Designing a minibinder against bacterial elongation factor P

The target is bacterial elongation factor P: MIDATDCKKGAKLLYRGEPHVVVEYQHMKPGKGAAFVRLKLRNLISRSMFEQTFRTEEKFEDPGLDYRTMQYLYHDGDKYVFMDQESYEEVAIEPELLEEVKDYLKEQLEYLMLYWNNRLLAVTPPMHLALKVVDTPPGVRGDTAQGSGTKPATLETGLVIQVPLFVNIDDTIKVDTRDGKYIERILK

The starting binder, which serves as the first parent: SLEEKKIAAADEVLEVLRQLLELLRKAPLGRAQSAYNKFEHNFPAALSGMERVISEAENPELRRQMEERKRELEDLGEQAKEVHERKMAELRQ

Here is the predicted structure of the unmutated complex.
Amino acid sequence: MIDATDCKKGAKLLYRGEPHVVVEYQHMKPGKGAAFVRLKLRNLISRSMFEQTFRTEEKFEDPGLDYRTMQYLYHDGDKYVFMDQESYEEVAIEPELLEEVKDYLKEQLEYLMLYWNNRLLAVTPPMHLALKVVDTPPGVRGDTAQGSGTKPATLETGLVIQVPLFVNIDDTIKVDTRDGKYIERILK
Amino acid sequence: SLEEKKIAAADEVLEVLRQLLELLRKAPLGRAQSAYNKFEHNFPAALSGMERVISEAENPELRRQMEERKRELEDLGEQAKEVHERKMAELRQ
């Protein structure tokens, strides 16, 4: 049980039978009368957000979120197979549950899995990934510091992003997995 | 607005780091170094992203809100370091 006054940003709580995370917290203390809290909550199943006030004496249950680290092993033609890094059990996950992160799946990398009631709610890749360029057109001249353009590059995971014109096939680049943008070329 | 998007992105980054810190807190002693390494892999990316927004911000309110998020991130970093050091000391017993 967590008190409403302790539901600061990032706190997890059960609301109307579903897990939520606190996005914003305000403690409201009128000059006279009972204090209350205003919470902005995100439903972790539906992803919807809303604000609501609660009395300071209100208590919430811990939703029982389970964070697991999983190493991606392989795709077996049907499902994506991971290894749980605590139990070392293999877990096969349906492609539709991984749709948002499929372009960031690379074998041997570790992914943060959020479970609730043994249901996978979210998968988080590392914030930065090093990925190899497997296809990209030649850059225009490719030799100017004043080059203003970008070009598409297809990465080893199938992800297509915009890269600087100096990037070549077989280069390894660092990508931000949250917005899918090029950060830098990794040199050896 | 663009400013609201930058603040929301920072809040999402903080949430990921909070989740990684929680994994470190719950990690068995034999897994504590691995859990800490995952936190440390993401922390520099988060920090540099926030510092860039702060340095480029022309809006003083955006800068102030991002500096607040950066302080929250730095606090998470200190907590992760403390938890890791405590677990390493326990492991040596």
């Amino acid at each position: 049980m967590i008190d409403a006054t302790d539901c600061k940003k990032g706190a997890k709580l059960l609301y109307r039978g579903e897990p939520h995370v606190v996005v914003e917290y305000q403690h409201m203390k009128p000059g006279k009368g009972a204090a209350f809290v205003r919470l902005k909550l995100r439903n972790l199943i539906s992803r919807s957000m809303f604000e609501q006030t609660f009395r300071t004496e209100e208590k919430f249950e811990d939703p029982g979120l389970d964070y697991r680290t999983m190493q991606y092993l392989y795709h077996d033609g049907d499902k994506y197979v991971f290894m749980d890094q605590e139990s070392y059990e293999e877990v096969a996950i349906e492609p539709e549950l991984l749709e948002e992160v499929k372009d960031y799946l690379k074998e041997q990398l570790e992914y943060l899995m959020l479970y609730w009631n043994n249901r996978l709610l979210a998968v988080t890749p590392p914030m930065h990934l090093a990925l190899k360029v497997v296809d990209t057109p030649p850059g225009v001249r490719g030799d100017t510091a004043q080059g203003s353009g970008t070009k598409p590059a297809t990465l080893e995971t199938g992800l297509v992003i915009q890269v600087p014109l100096f990037v070549n096939i077989d280069d390894t680049i660092k990508v931000d997995t949250r917005d899918g943008k090029y950060i830098e070329r990794i040199l050896k | 607005s663009l400013e609201e998007k930058k603040i929301a992105a920072a809040d999402e980054v903080l949430e990921v780091l909070r989740q990684l810190l929680e994994l470190l807190r719950k990690a068995p002693l034999g897994r504590a170094q691995s859990a800490y390494n995952k936190f440390e892999h993401n922390f520099p990316a988060a920090l540099s992203g926030m510092e860039r927004v702060i340095s480029e911000a022309e809006n003083p309110e955006l800068r102030r809100q991002m500096e607040e998020r950066k302080r929250e991130l730095e606090d998470l970093g200190e907590q992760a370091k403390e938890v890791h050091e405590r677990k390493m000391a326990e492991l040596r017993q």

All structures and outcomes here come from computation rather than measurement.

1. What happens with lysine in place of Arg31 and tryptophan in place of Lys38, both on the binder's second helix? Result: The variant is inferior by the score, and the parent stays. One swap keeps a positive charge, while the other trades one for a large aromatic ring. Neither design can be placed reliably on the target, so contacts offer no explanation.

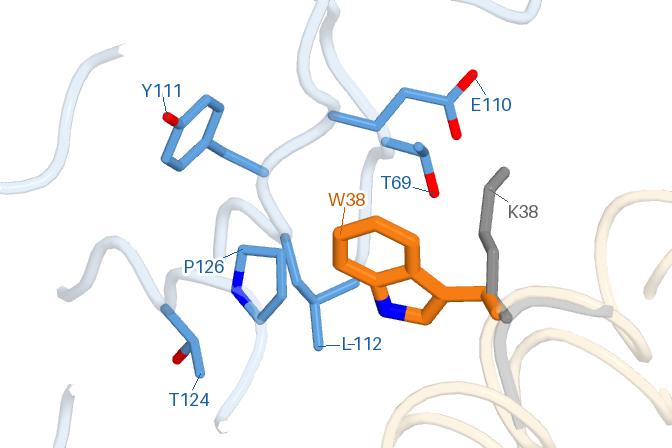
Tryptophan (orange) in place of the binder's Lys38 (gray), with target residues including Thr69, Leu112 and Thr124 in blue. Here and below, any dashes link polar atoms that lie close in one sampled model; the description keeps to bonds found in a majority of the models.

2. How does the binder fare with glycine in place of Arg31? Result: The calculation disfavors it. Glycine has no side chain and tends to loosen helices, which may matter here, but there is no dependable model of the complex to consult.

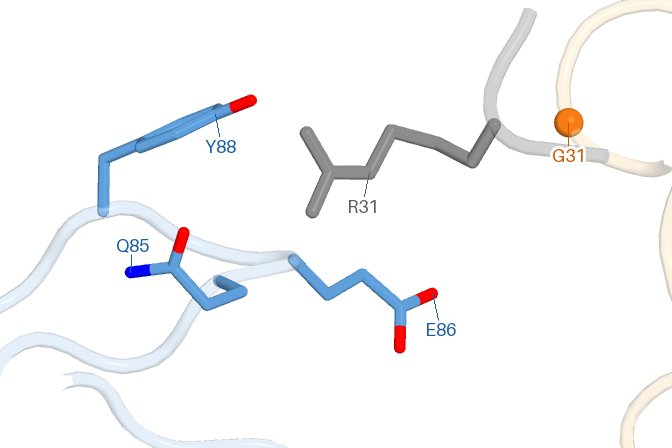
Glycine in place of the binder's Arg31, with the target's Gln85, Glu86 and Tyr88.

3. What about arginine in place of Asn42, farther along the binder's second helix? Result: By the score, this variant is inferior to the parent. A short, neutral amide becomes a long, positive side chain, but its partners are unknown because the binder's position remains uncertain.

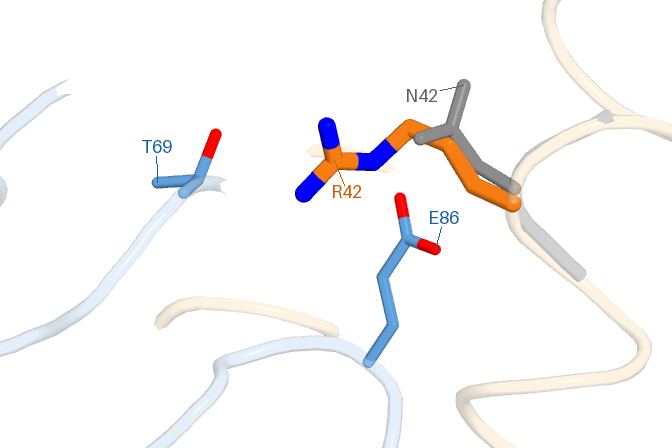
Arginine in place of the binder's Asn42, with the parent overlaid on the variant's pose and the target's Thr69 and Glu86 drawn.

4. What comes of valine in place of Asn42, together with tyrosine in place of Glu72 on the binder's third helix? Result: The pair is disfavored by the calculation. Both swaps make the surface less polar, and the second removes a negative charge. No trustworthy arrangement with the target emerges, and the two effects cannot be separated.

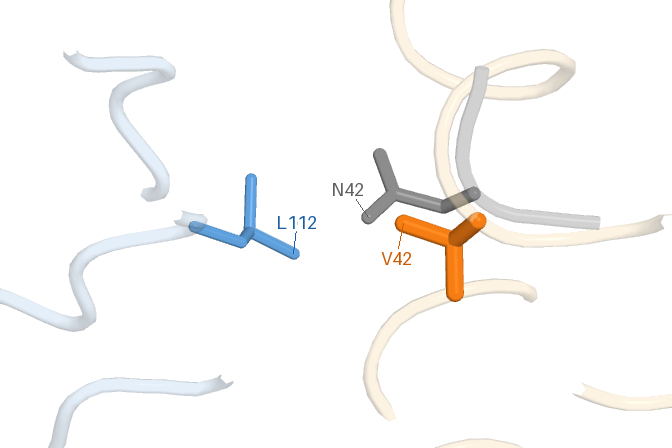
Valine in place of the binder's Asn42, with the parent overlaid on the variant's pose and the target's Leu112 drawn.

5. What does tryptophan in place of the binder's Lys38 do alone? Result: This variant is superior by the score and becomes the parent. The binder now has a well-defined position, with Trp38 lying against the target's Thr69, Glu110, Leu112, Thr124 and Met127. A broad ring plausibly suits this partly hydrophobic patch better than a charged lysine does. Variant 1 differs from this one only by its lysine at position 31, so that swap evidently cancels the benefit.

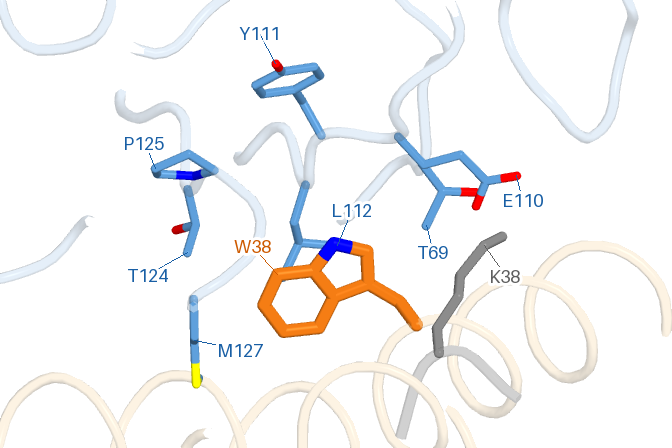
Tryptophan in place of the binder's Lys38, with the target's Thr69, Glu110, Leu112, Thr124 and Met127.

6. How does the binder respond to asparagine in place of Gly30 and tyrosine in place of Trp38, both on its second helix? Result: The calculation disfavors the variant. In the parent, Gly30 only grazes the target's Glu86, while Trp38 covers the patch around the target's Leu112. After the swaps, the binder's placement is uncertain. Tyrosine may fit that patch less well, but Asn30 could equally be responsible.

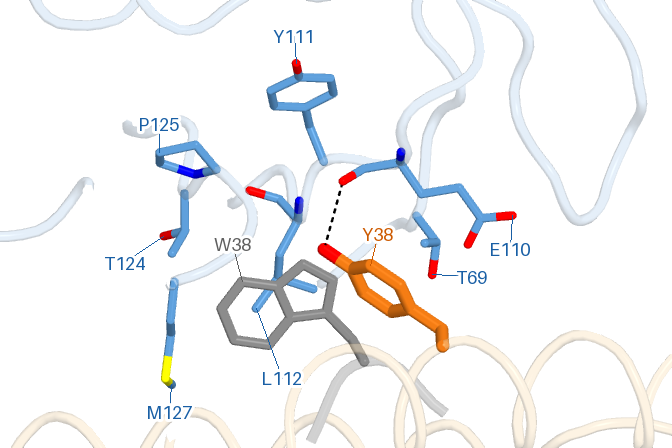
Tyrosine in place of the binder's Trp38, with target residues including Thr69, Leu112 and Met127.

7. What follows from arginine in place of Val13 on the binder's first helix? Result: The variant is far inferior by the score. Val13 rests against the target's Met127 and Arg178, and with arginine there the complex is no longer reliably modelled. A compact, nonpolar side chain seems to suit this spot better than a long, charged one.

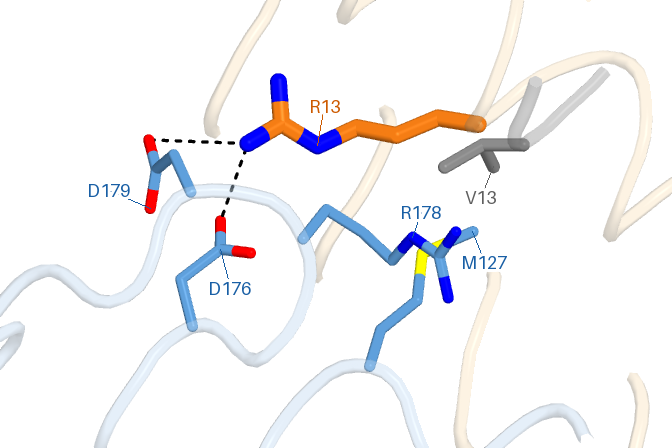
Arginine in place of the binder's Val13, with the target's Met127, Asp176, Arg178 and Asp179.

8. What if the binder has aspartate in place of Ala9, on its first helix, and valine in place of Asn42? Result: The calculation strongly disfavors this combination. Ala9 has no lasting contact with the target, whereas Asn42 lies against the target's Met127 and hydrogen-bonds to its backbone. Valine's side chain cannot make that bond, which suggests a cause. However, the variant's position is unresolved, and the new charge on Asp9 may also contribute.

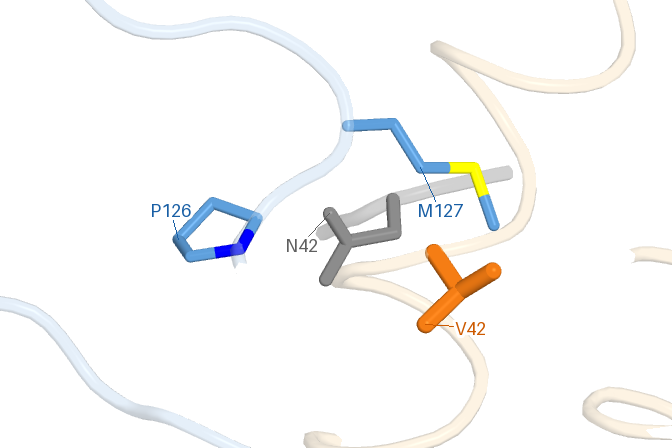
Valine in place of the binder's Asn42, overlaid on the parent's pose, with the target's Pro126 and Met127.

9. Where do serine in place of Gln19, on the first helix, and arginine in place of Gly30 leave the binder? Result: Far superior by the score, this variant becomes the parent. Gln19 simply leans on the target's Lys12 and Tyr67, but Ser19 hydrogen-bonds to both while staying against Tyr67. Arg30 settles against the target's Glu86, which glycine hardly reaches. The binder's Ser34 and Trp38 give up their packing against the target's Thr69. The short hydroxyl and the long, positive side chain each appear to suit their neighbours, though neither can take sole credit.

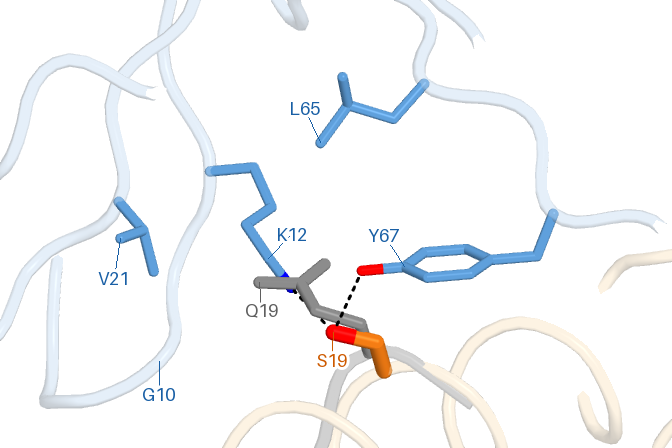
Serine in place of the binder's Gln19, with target residues including Lys12, Val21 and Tyr67.

10. What is the effect of glutamine in place of Ser19, plus tryptophan in place of Gly49 on the binder's second helix? Result: The variant is disfavored by the calculation. Gln19 still touches the target's Tyr67 but lacks serine's hydrogen bonds. Where Gly49 only brushes the target's Arg178, Trp49 lies against the target's Asp176 and Arg178 and hydrogen-bonds to its Asp179. The binder's Glu22 also loses its salt bridge to the target's Lys12. The polar losses may outweigh whatever tryptophan adds.

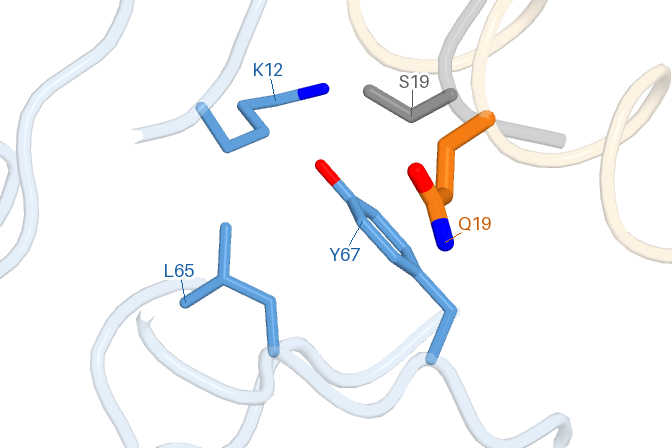
Glutamine in place of the binder's Ser19, with the target's Lys12, Leu65 and Tyr67.

11. How do arginine in place of Val13 and tyrosine in place of His41, on the binder's first and second helices, perform together? Result: By the score they are much inferior to the parent. Arg13 keeps valine's contacts with the target's Met127 and Arg178 and adds a salt bridge to its Asp176. Tyr41 reaches the target's Pro126, whereas His41 has no steady partner. Yet the binder shifts, and its Ser19 loses the hydrogen bonds to the target's Lys12 and Tyr67. The local gains seem to cost a better overall fit.

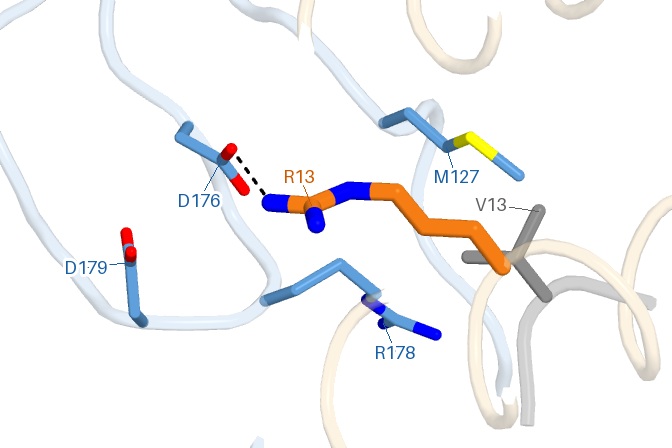
Arginine in place of the binder's Val13, shown with the target's Met127, Asp176 and Arg178.

12. What happens with serine in place of Glu22, on the binder's first helix, and tryptophan in place of Asn42? Result: The calculation disfavors the variant by a wide margin. Glu22 forms a salt bridge with the target's Lys12, while Ser22 finds no regular partner. Trp42 presses against the target's Thr124, Met127 and Arg178 but lacks asparagine's backbone hydrogen bond. The binder's Trp38 also leaves the target's Thr124 and Met127, gaining contact with its Thr69 and Tyr111. The two rings may compete for room, although the lost polar bonds could also explain the outcome.

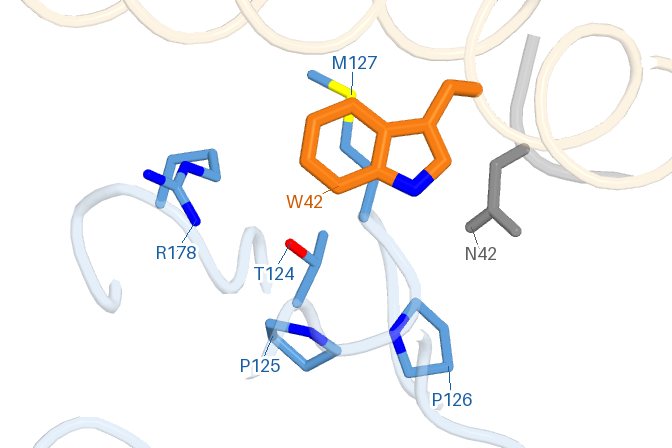
Tryptophan in place of the binder's Asn42, with target residues including Thr124, Met127 and Arg178.

13. What about leucine in place of Arg31 and aspartate in place of Ser48, both on the binder's second helix? Result: This variant is markedly inferior by the score. Arg31 forms salt bridges with the target's Asp66 and Glu86, despite lying near its positive Arg68, and Ser48 just skims the target's His128. The variant has no reliable placement. Leucine is plausibly a poor match for such polar surroundings, but the effect of Asp48 is not separated out.

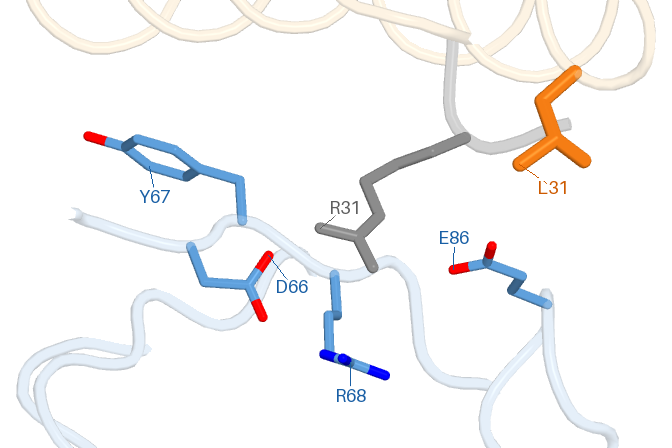
Leucine in place of the binder's Arg31, overlaid on the parent's pose, with the target's Asp66, Tyr67, Arg68 and Glu86.

14. What does arginine in place of Val13 do as the only swap in the current parent? Result: It is heavily disfavored by the calculation. Arg13 again keeps the contacts with the target's Met127 and Arg178 and forms a salt bridge to its Asp176, while the binder's Val16 and Glu22 gain packing. However, the binder's Ser19 loses its hydrogen bonds, and its Arg31 loses the salt bridge to the target's Asp66. This swap therefore does harm without Tyr41, perhaps because making room for arginine disturbs distant contacts.

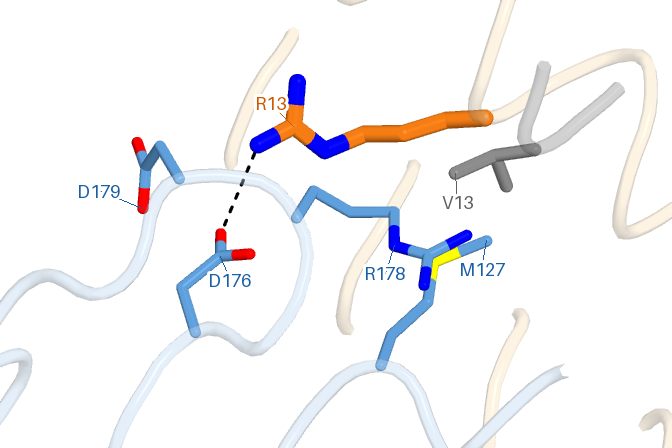
Arginine in place of the binder's Val13, alongside the target's Met127, Asp176, Arg178 and Asp179.

15. How does the binder fare with proline in place of Ser34 and alanine in place of Trp38, a turn apart on its second helix? Result: The score marks this variant as far inferior. In the parent, Ser34 hydrogen-bonds to the target's Thr69, and Trp38 covers the target's Leu112, Thr124 and Met127. The variant cannot be positioned with confidence. Proline removes the hydroxyl and may distort the helix, while alanine offers little packing surface, so either could be responsible.

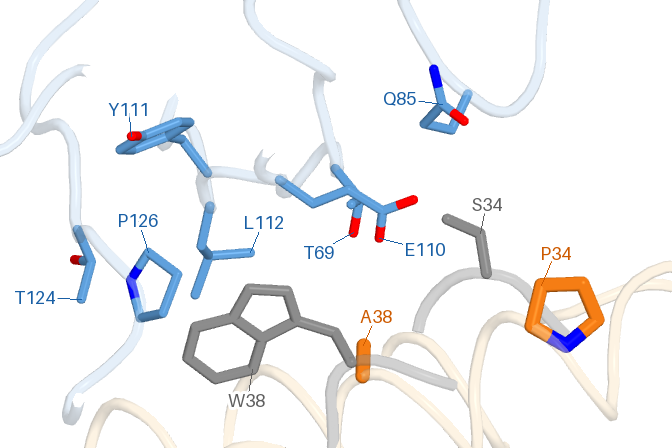
Proline in place of the binder's Ser34 and alanine in place of its Trp38, with target residues including Thr69, Gln85 and Leu112.

16. What comes of glycine in place of both Arg31 and Arg52 on the binder's second helix? Result: The calculation strongly disfavors the pair. The swaps remove side chains that form salt bridges, Arg31 with the target's Asp66 and Glu86, and Arg52 with the target's Asp176. They also remove charges close to the target's Arg68 and Arg178, yet no dependable complex results. Lost attraction and a floppier helix may outweigh any relief from repulsion.

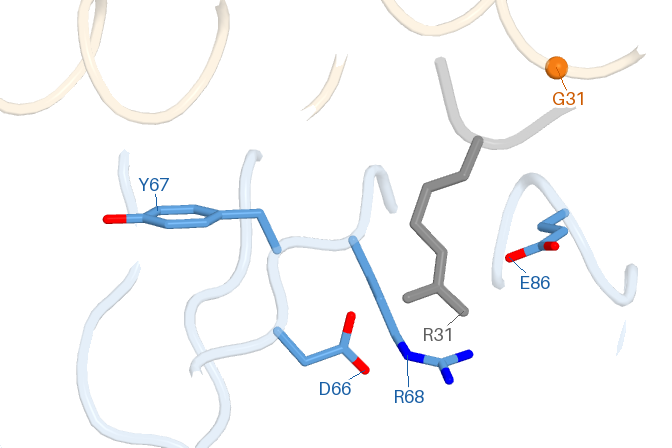
Glycine in place of the binder's Arg31, overlaid on the parent's pose, with the target's Asp66, Arg68 and Glu86.

17. What if the binder has glutamine in place of Arg31 and valine in place of Trp38? Result: The calculation favors this variant, and it becomes the parent. Gln31 gives up arginine's salt bridges but nestles against the target's Arg68 and Thr69, hydrogen-bonds to that threonine, and makes a backbone hydrogen bond with the target's Glu86. Val38 touches the target's Thr69 and Glu110 instead of its Leu112, Thr124 and Met127. The binder's Val16 now reaches the target's Thr124, and its Leu23 the target's Tyr67 and Arg68, although its Ala46 leaves the target's Met127. A neutral amide may ease repulsion while the smaller valine lets the first helix settle in, but neither swap is tested alone.

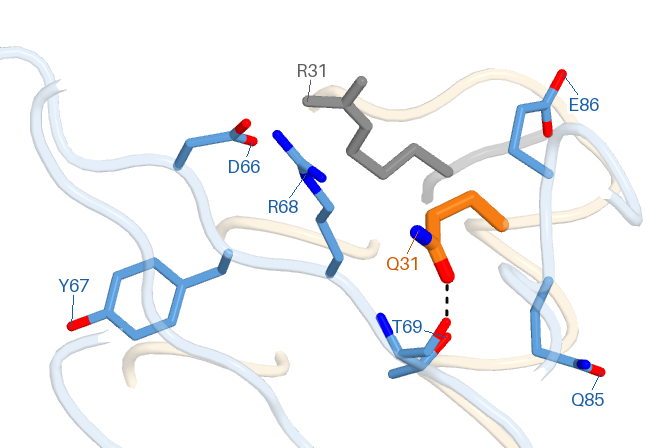
Glutamine in place of the binder's Arg31, with target residues including Arg68, Thr69 and Glu86.

Variant 17 is the best design overall, far superior to the start by the score. It carries Ser19, Arg30, Gln31 and Val38: SLEEKKIAAADEVLEVLRSLLELLRKAPLRQAQSAYNVFEHNFPAALSGMERVISEAENPELRRQMEERKRELEDLGEQAKEVHERKMAELRQ

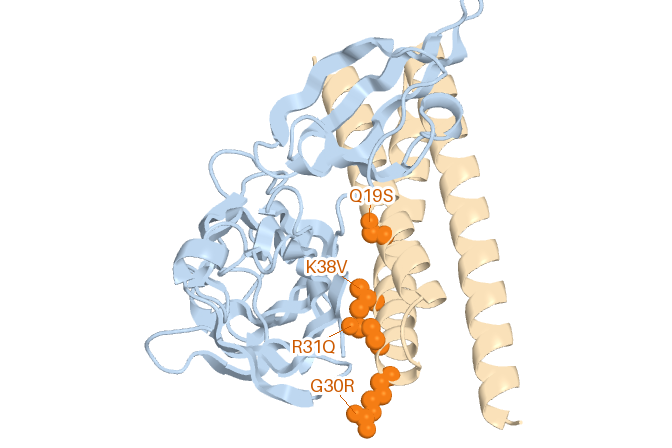
The whole final complex, with the target pale blue, the binder pale orange and the side chains that differ from the start as orange spheres.

The predictions favor an interface carried mainly by the binder's first two helices. On the first, they favor compact, nonpolar Val13 against the target's Met127, with the binder's Val16, Leu20 and Leu23 extending the packing. They also favor designs with a small hydrogen-bonding residue at binder position 19, facing the target's Lys12 and Tyr67, and an acid at position 22 to pair with that lysine.

On the second helix, the favored design sets Arg30 against the target's Glu86, directs neutral, polar Gln31 and Ser34 toward the target's Thr69, and bonds the Asn42 amide to the backbone of the target's Met127. Binder position 38 suits a hydrophobic side chain whose size depends on context: tryptophan alongside Arg31, or valine alongside Gln31. Many of these preferences rest on paired swaps and remain inferences.

The predictions argue against arginine at binder position 13, against replacing Asn42, against lysine at position 31, and, less certainly, against adding glycine or proline to the second helix. They also caution against judging a swap by its new contacts alone, since variants that gain some while losing the binder's polar bonds to the target's Lys12 are consistently disfavored.